Mutating a minibinder against a Variovorax lipoprotein

The target is a lipoprotein from Variovorax, or possibly one domain of it: MSFRLKICACAIALVSASGCVYYPTAINAETFETIVEGRYDPSKQALLADCMFDGWDTVMNYAAFSQARLVKRASGYRLDAISLTNKLLTADLRDDGVITIARMKARSMSTTLGPEIAAAMTCLNRYDVTYKQVGTP

The starting binder is a helical miniprotein of 71 residues: GRRFSPAQAAEMMAAIQVYLDAYEAGLIPPNPRNAQDYRFYRELYQILRDGGTTDDVLALKAKHRAARRYQ

Co-folded model of the target and the binder:
Amino acid sequence: MSFRLKICACAIALVSASGCVYYPTAINAETFETIVEGRYDPSKQALLADCMFDGWDTVMNYAAFSQARLVKRASGYRLDAISLTNKLLTADLRDDGVITIARMKARSMSTTLGPEIAAAMTCLNRYDVTYKQVGTP
Amino acid sequence: GRRFSPAQAAEMMAAIQVYLDAYEAGLIPPNPRNAQDYRFYRELYQILRDGGTTDDVLALKAKHRAARRYQ
């Protein structure tokens, strides 16, 4: 039994049965925890969103080959950092000037998010966002 | 940029291979978002296999960045 048996068959079977193993989990208090809460100038919303999108997409993190994903919604922007099928971080930038950043609670993954969090903080500081860090980073 | 060590590259490629196999077997819906992710990880796999650097990975991310903005 060699390298061809390393997880491929199990992953294929699990994906076909559930479909959710390889897709972002629902964001709620059971799966994510808020780590930043803040307020920003709504006239700077697109600039802040672009800064964070670029920051999350240029981070080099061995444990997370994350890509940034930016979605314009009716009431603001949603920004995600995603690795393979796992959503690691999400930010909501509401049109009313509220920003929240939440991280995945799943501790069984040994993924560090320090570089992604630092990239976000750089953008918050650049655009004079008033924020606090909450919870354990 | 720096090269990935052989151990890092092998570990990363193994994780990516699971995803690529699942997508190619039709186990992941081929919507535009998933198709974009598939293209990115397929190219990332090639970079790692060919001994590429962290700069090659950053260039790959830049190549795909505009496609990850959704309206």

The site on the target includes an acidic helix (Asp50, Phe53, Asp54, Asp57), a strand from Gln67 to Lys72, and loops bearing Met60, Tyr62, Phe65, Leu84 and Thr85. The binder's first helix lies against the loops, its second reaches the strand, and its third meets Met60 and the acidic helix before ending in a tail alongside the strand.

Every structure and binding effect here is a computed estimate, not a measurement. Each round mutates the best design so far, called the reference, and is compared with it.

In round 1, I28F+K61Q+R69Q likely disfavors complex formation strongly. In the reference, binder Lys61 hydrogen-bonds to the backbone of target Val59 and Ser66, binder Arg69 forms a salt bridge with target Asp50, and binder Ile28 only grazes the target. The variant has no reliable pose, but removing positive charges beside an acidic helix is a plausible cost.

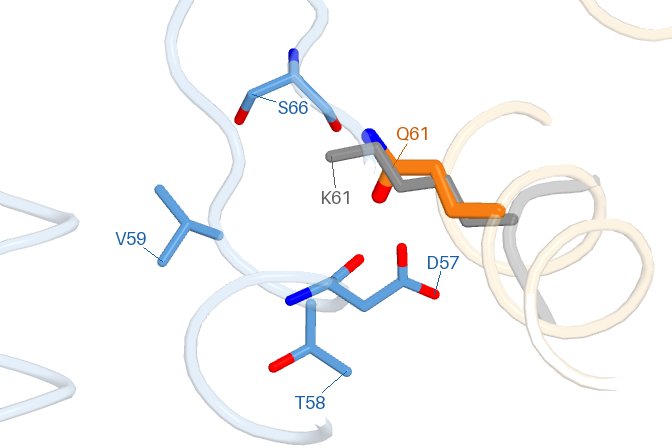
K61Q overlaid on the reference pose near target Asp57, Val59 and Ser66, with the old side chain gray, the new one orange and target residues blue. Each close-up shows one of several predicted models, with close polar atoms joined by dashes; the text follows the consensus of the predictions, so the two can differ.

Round 2 alters the binder by A14V+R68S, and its predicted grip is greatly loosened. Binder Arg68 pairs with target Asp57 and hydrogen-bonds to target Gln67, Ala68 and Leu70, linking helix and strand. The short serine hardly reaches the strand. Binder position 14 makes no lasting contact before or after, so losing arginine is the likelier cause.

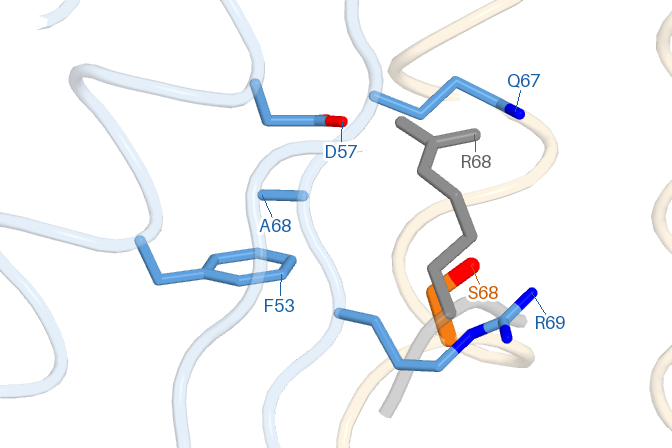
R68S beside target Phe53, Asp57, Gln67 and Ala68.

In round 3, the model says R33D+Y70T+Q71D strengthens the interface. Binder Arg33 in the second helix sits against target Arg69, and aspartate keeps that packing while presumably relieving the repulsion. In the tail, Thr70 gives up tyrosine's packing but retains the backbone hydrogen bonds to target Leu70 and Lys72. Binder Asp71 rests on target Leu70, though close to the like charge of target Asp50. No mutation is isolated, and all three enter the reference.

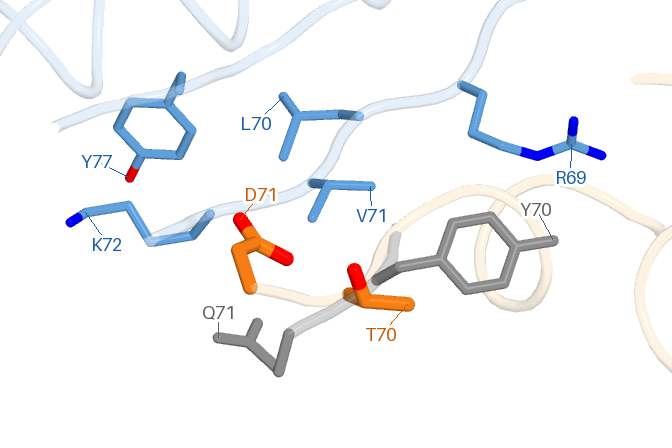
Y70T+Q71D along target Arg69 to Lys72, with target Tyr77.

In round 4, M12K+P29G+R68L likely disfavors the complex by a wide margin, and no dependable pose emerges. Lysine puts a charge where binder Met12 touches target Phe65, and leucine cannot reproduce the side-chain hydrogen bond from binder Arg68 to target Gln67. Either could hurt, as could a more flexible binder loop at Gly29.

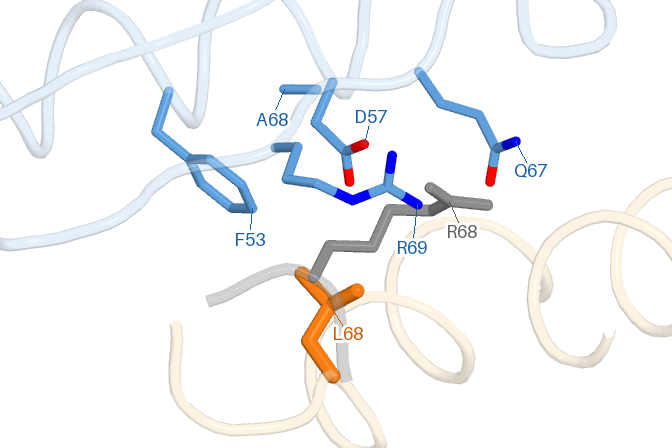
R68L overlaid on the reference pose near target Phe53, Asp57 and Gln67.

Round 5 introduces Y19V+L27S, which loosens the modelled grip. Tyr19 in the binder's first helix covers target Leu84 and Thr85. The smaller valine touches target Tyr22 and Leu84 in a shifted pose, while binder Ser27 just brushes target Tyr23. The large ring may help seat the helix.

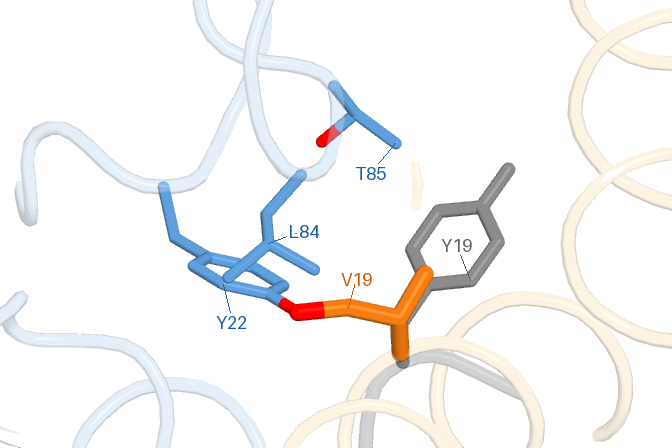
Y19V near target Tyr22, Leu84 and Thr85, with the old binder overlaid on the new pose.

In round 6, the model says A15G+V57T weakens the interface. Binder Val57 lies against target Met60, whereas the more polar threonine meets target Phe65, and binder Tyr41 loses its hydrogen bond to that residue's backbone. Binder Ala15 makes little contact, but glycine there may destabilize the first helix.

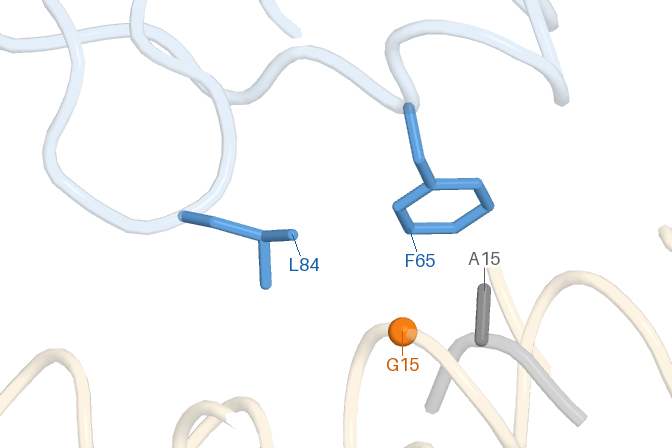
A15G beside target Phe65 and Leu84.

In round 7, I28H+R68I+R69I likely works heavily against complex formation. The isoleucines merely skim target Leu70, giving up the arginines' polar contacts with target Gln67 and Asp50 and their packing against target Phe53. Binder Thr70 loses its backbone pairing too, suggesting that these side chains hold the tail in place. Binder His28 also lacks isoleucine's contact with target Tyr23.

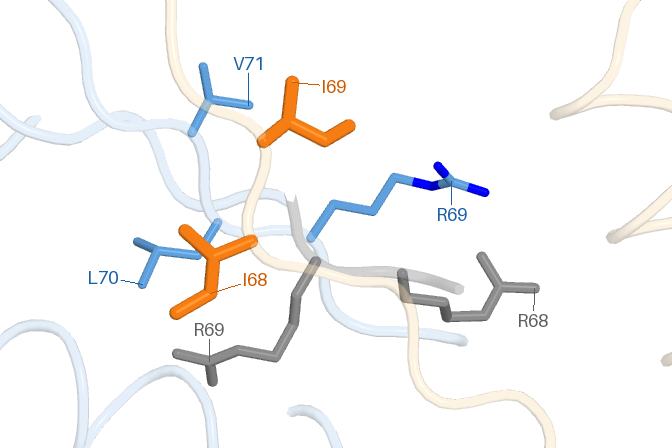
R68I+R69I near target Arg69, Leu70 and Val71, with the old binder overlaid on the new pose.

Round 8 changes the binder by D33E+F40N, and its computed hold slackens. Binder Glu33 gains a salt bridge with target Arg69, but Asn40, also in the second helix, loses the ring's packing against target Gln67. Binder Tyr41 again loses its bond to target Phe65. The new charge pair apparently cannot repay these losses.

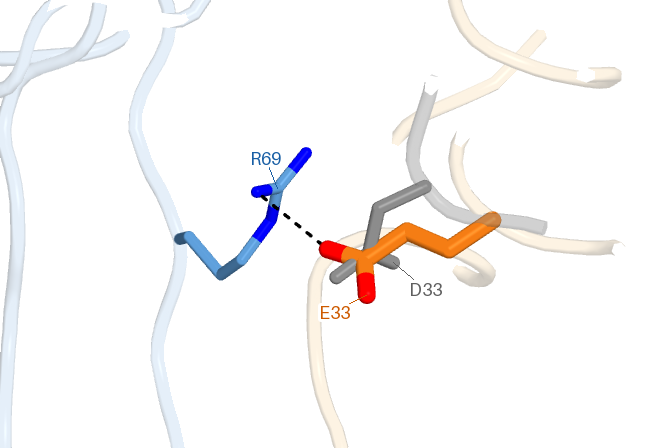
D33E beside target Arg69.

In round 9, the model says A15V+L27I+R68E weakens the interface severely, leaving the binder's placement uncertain. Binder positions 15 and 27 have little or no contact in the reference. Suspicion therefore falls on binder Glu68, which replaces the arginine lying across target Phe53 and Gln67 with a negative charge near the acidic helix.

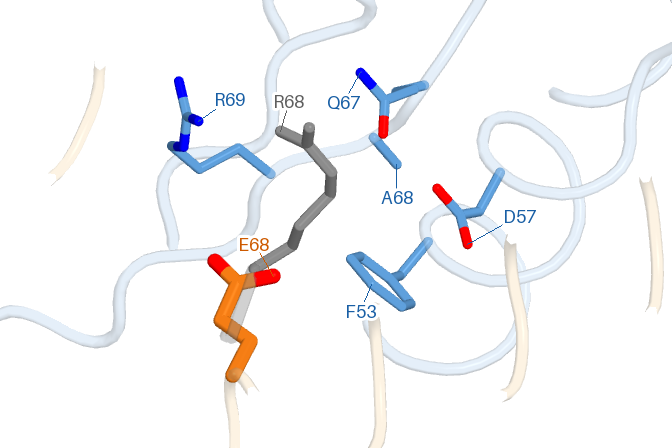
R68E overlaid on the reference pose near target Phe53, Asp57 and Gln67.

In round 10, R68M+D71Q likely disfavors association strongly, again without a trustworthy pose. Binder Gln71 should ease the repulsion from target Asp50, and methionine keeps a long, flexible chain at binder position 68. That this is not enough suggests that arginine's charged, hydrogen-bonding tip matters.

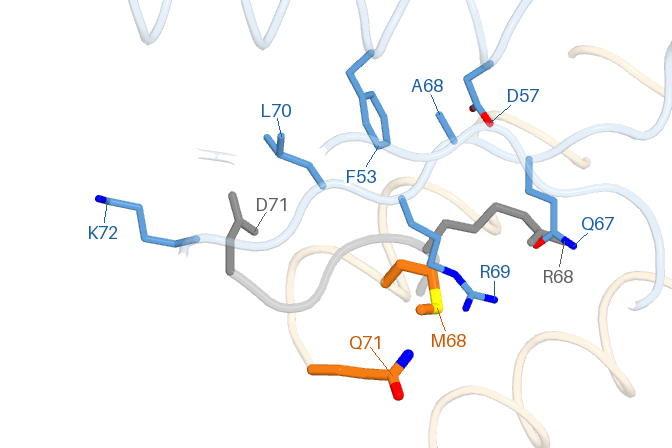
R68M+D71Q with target Phe53, Asp57, Gln67, Leu70 and Lys72.

Round 11 brings Y19I+T70W, and the predicted grip loosens. Binder Trp70 adds packing against target Arg69 and Val71 while keeping the backbone pairing. However, binder Ile19 scarcely reaches target Leu84 and Thr85, and binder Asp33 and Tyr41 lose contacts. As in round 5, a branched aliphatic residue seems a poor substitute for Tyr19.

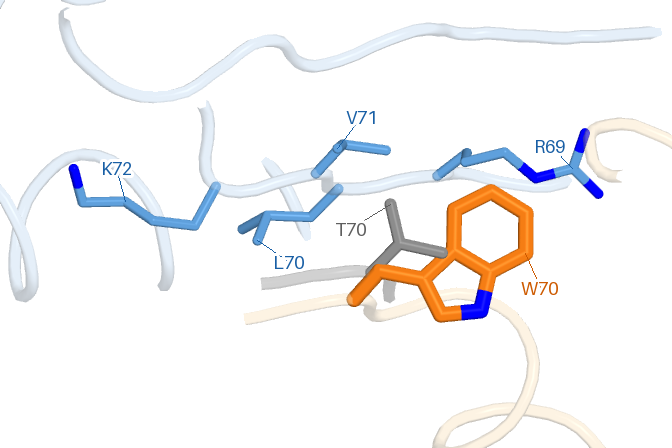
T70W along target Arg69 to Lys72.

In round 12, the model says D33E+T70H weakens the interface. Binder Glu33 again forms a salt bridge with target Arg69, and binder His70 keeps the backbone bonds while adding contact with target Val71. These apparent gains do not explain the result.

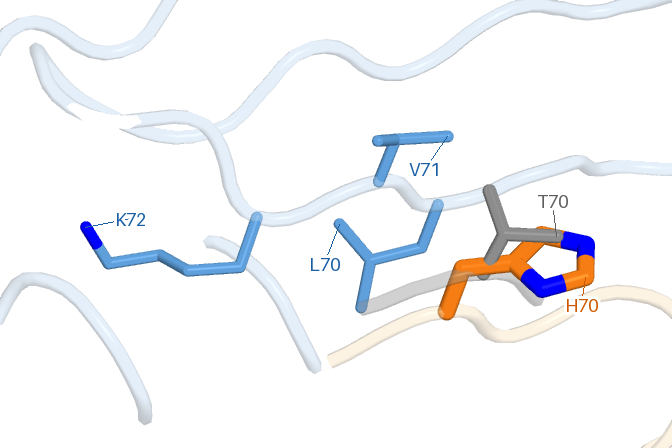
T70H beside target Leu70, Val71 and Lys72.

In round 13, Y19Q+R65L+R68M likely sets complex formation far back, and the pose is unresolved. The binder gives up the ring that covers target Leu84 and Thr85, along with the third-helix arginines lying on target Phe53. Hydrophobic replacements might suit Phe53 itself, but offer nothing to the aspartates around it.

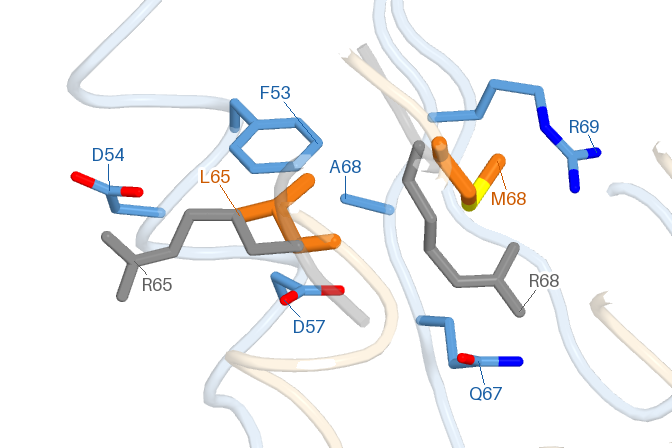
R65L+R68M overlaid on the reference pose near target Phe53, Asp54, Asp57 and Gln67.

Round 14 alters the binder by L27N+T54M+D71Y, and its grip is expected to loosen. Binder Asn27 stays clear of the target, binder Met54 keeps threonine's contact with target Met60, and binder Tyr71 spreads over target Leu70, Lys72 and Tyr77. The pose shifts, but these contacts give no clear reason for the decline.

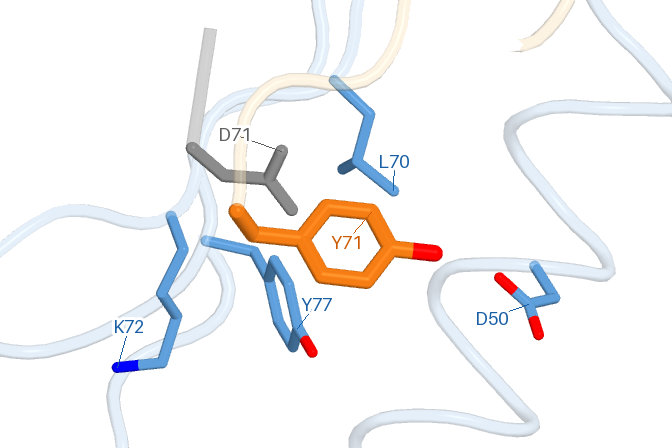
D71Y with target Asp50, Leu70, Lys72 and Tyr77.

In round 15, the model says D37S+R69Y strengthens the interface. Binder Tyr69 trades the salt bridge with target Asp50 for a hydrogen bond and lies against target Asp50, Phe53 and Leu70. A ring with a polar tip plausibly suits this partly hydrophobic, partly acidic patch. Binder Arg65 now supplies a salt bridge to Asp50, while binder Ser37 gives up aspartate's pairing with target Arg69. Their effects cannot be separated, and both mutations join the reference.

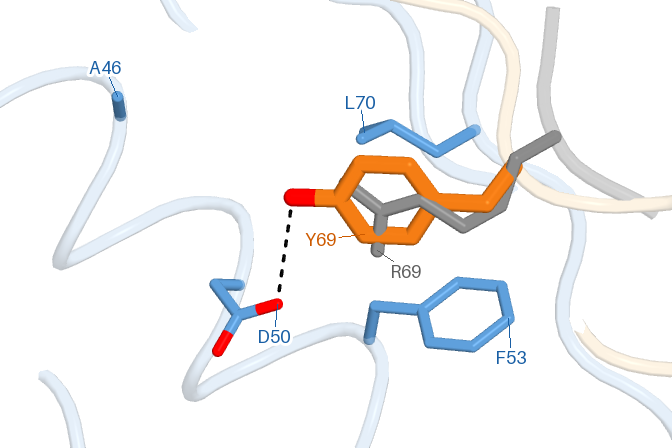
R69Y beside target Ala46, Asp50, Phe53 and Leu70.

In round 16, A15K+K61R likely favors complex formation. Binder Lys61 hydrogen-bonds to the backbone of target Asp57 and Ser66, and arginine extends this to target Val59. Its broad guanidinium group is well shaped to reach several carbonyls at once. Binder Lys15 only grazes target Ala63 and Leu84, so Arg61 is the likelier contributor, though untested alone. Both are carried forward.

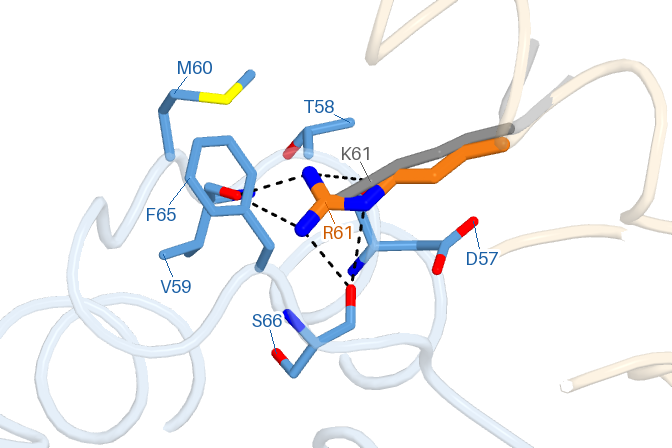
K61R among target Asp57, Val59, Met60 and Ser66.

Round 17 applies Q8I+R61Y+R65N, and the modelled grip becomes far looser, with no reliable pose. In the reference, binder Gln8 touches target Tyr62, and binder Arg65 pairs with target Asp50 and Asp54. Asparagine is short and neutral, and tyrosine probably cannot reproduce the hydrogen-bond network of binder Arg61.

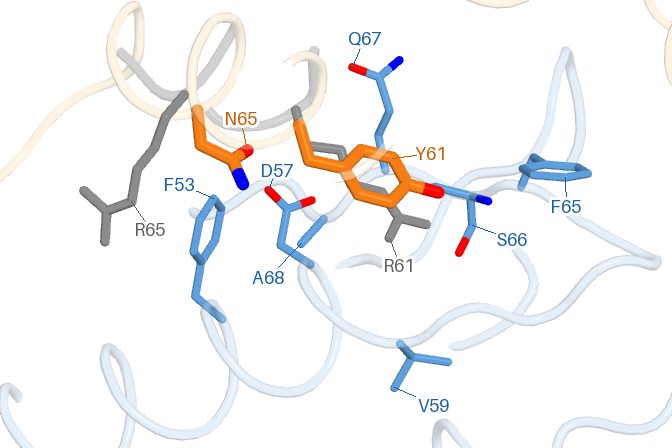
R61Y+R65N overlaid on the reference pose near target Phe53, Asp57, Val59 and Ser66.

In round 18, the model says Q36N+R61S weakens the interface greatly, and it cannot place the binder with confidence. Both mutations shorten hydrogen-bonding side chains: binder Gln36 reaches target Gln67 and Arg69, and binder Arg61 reaches the target backbone. Polarity without length is probably insufficient.

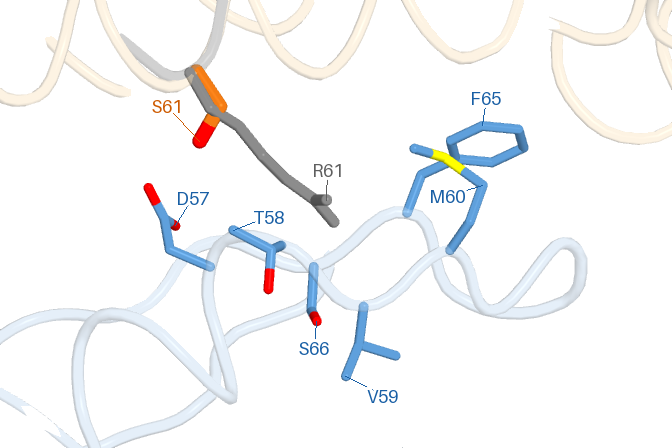
R61S overlaid on the reference pose near target Asp57, Val59 and Ser66.

In round 19, S37D+R61K+Y69R likely disfavors complex formation strongly. Binder Asp37 and Arg69 recover their salt bridges, and binder Lys61 reaches the same backbone groups as arginine. Yet binder Gln36 loses its hydrogen bonds, and binder Arg65 loses target Asp50, perhaps through competition for the same partners. This variant is the round 3 design plus A15K, so that lysine alone seems not to account for the later gains.

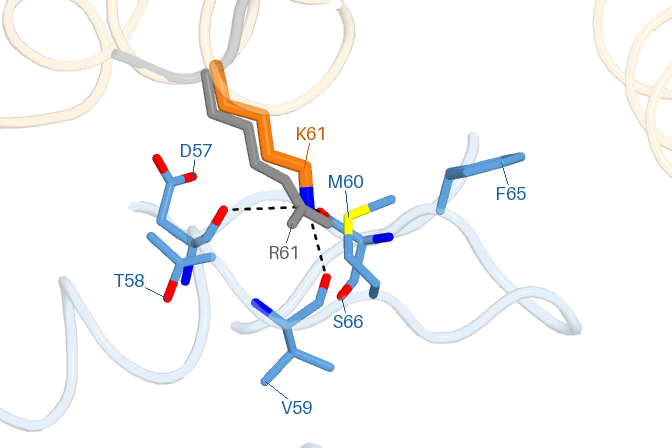
R61K among target Asp57, Val59, Met60 and Ser66.

The best design is the reference from round 16, carrying A15K+R33D+D37S+K61R+R69Y+Y70T+Q71D and predicted to bind far better than the start: GRRFSPAQAAEMMAKIQVYLDAYEAGLIPPNPDNAQSYRFYRELYQILRDGGTTDDVLALRAKHRAARYTD

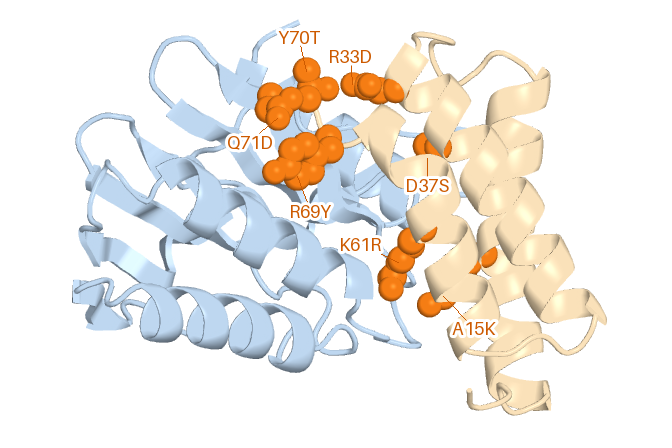
The final complex, with the target pale blue, the binder pale orange and side chains that differ from the start as orange spheres.

The predictions favor a binder that faces the target's acidic helix with long, positive side chains. Binder Arg61 bonds to the target backbone, Arg65 pairs with target Asp50 and Asp54, and Arg68 links target Asp57 to the strand. Every variant that replaces binder Arg65 or Arg68, or removes the charge at position 61, fares far worse, although each carries other mutations too.

Along the target strand, the predictions favor Asp33, Gln36 and a small Ser37 in the binder's second helix, with no positive charge facing target Arg69. In the binder's tail they favor Tyr69 against target Asp50, Phe53 and Leu70, followed by Thr70 pairing through its backbone, where larger rings show no benefit. Elsewhere they favor keeping the binder's aromatic Tyr19, Phe40 and Tyr41, and the nonpolar Met12, Leu44, Val57 and Leu58 that cover target Met60 and Phe65. Avoid shrinking these side chains or making them polar, and do not assume that an extra salt bridge or packing contact means tighter predicted binding.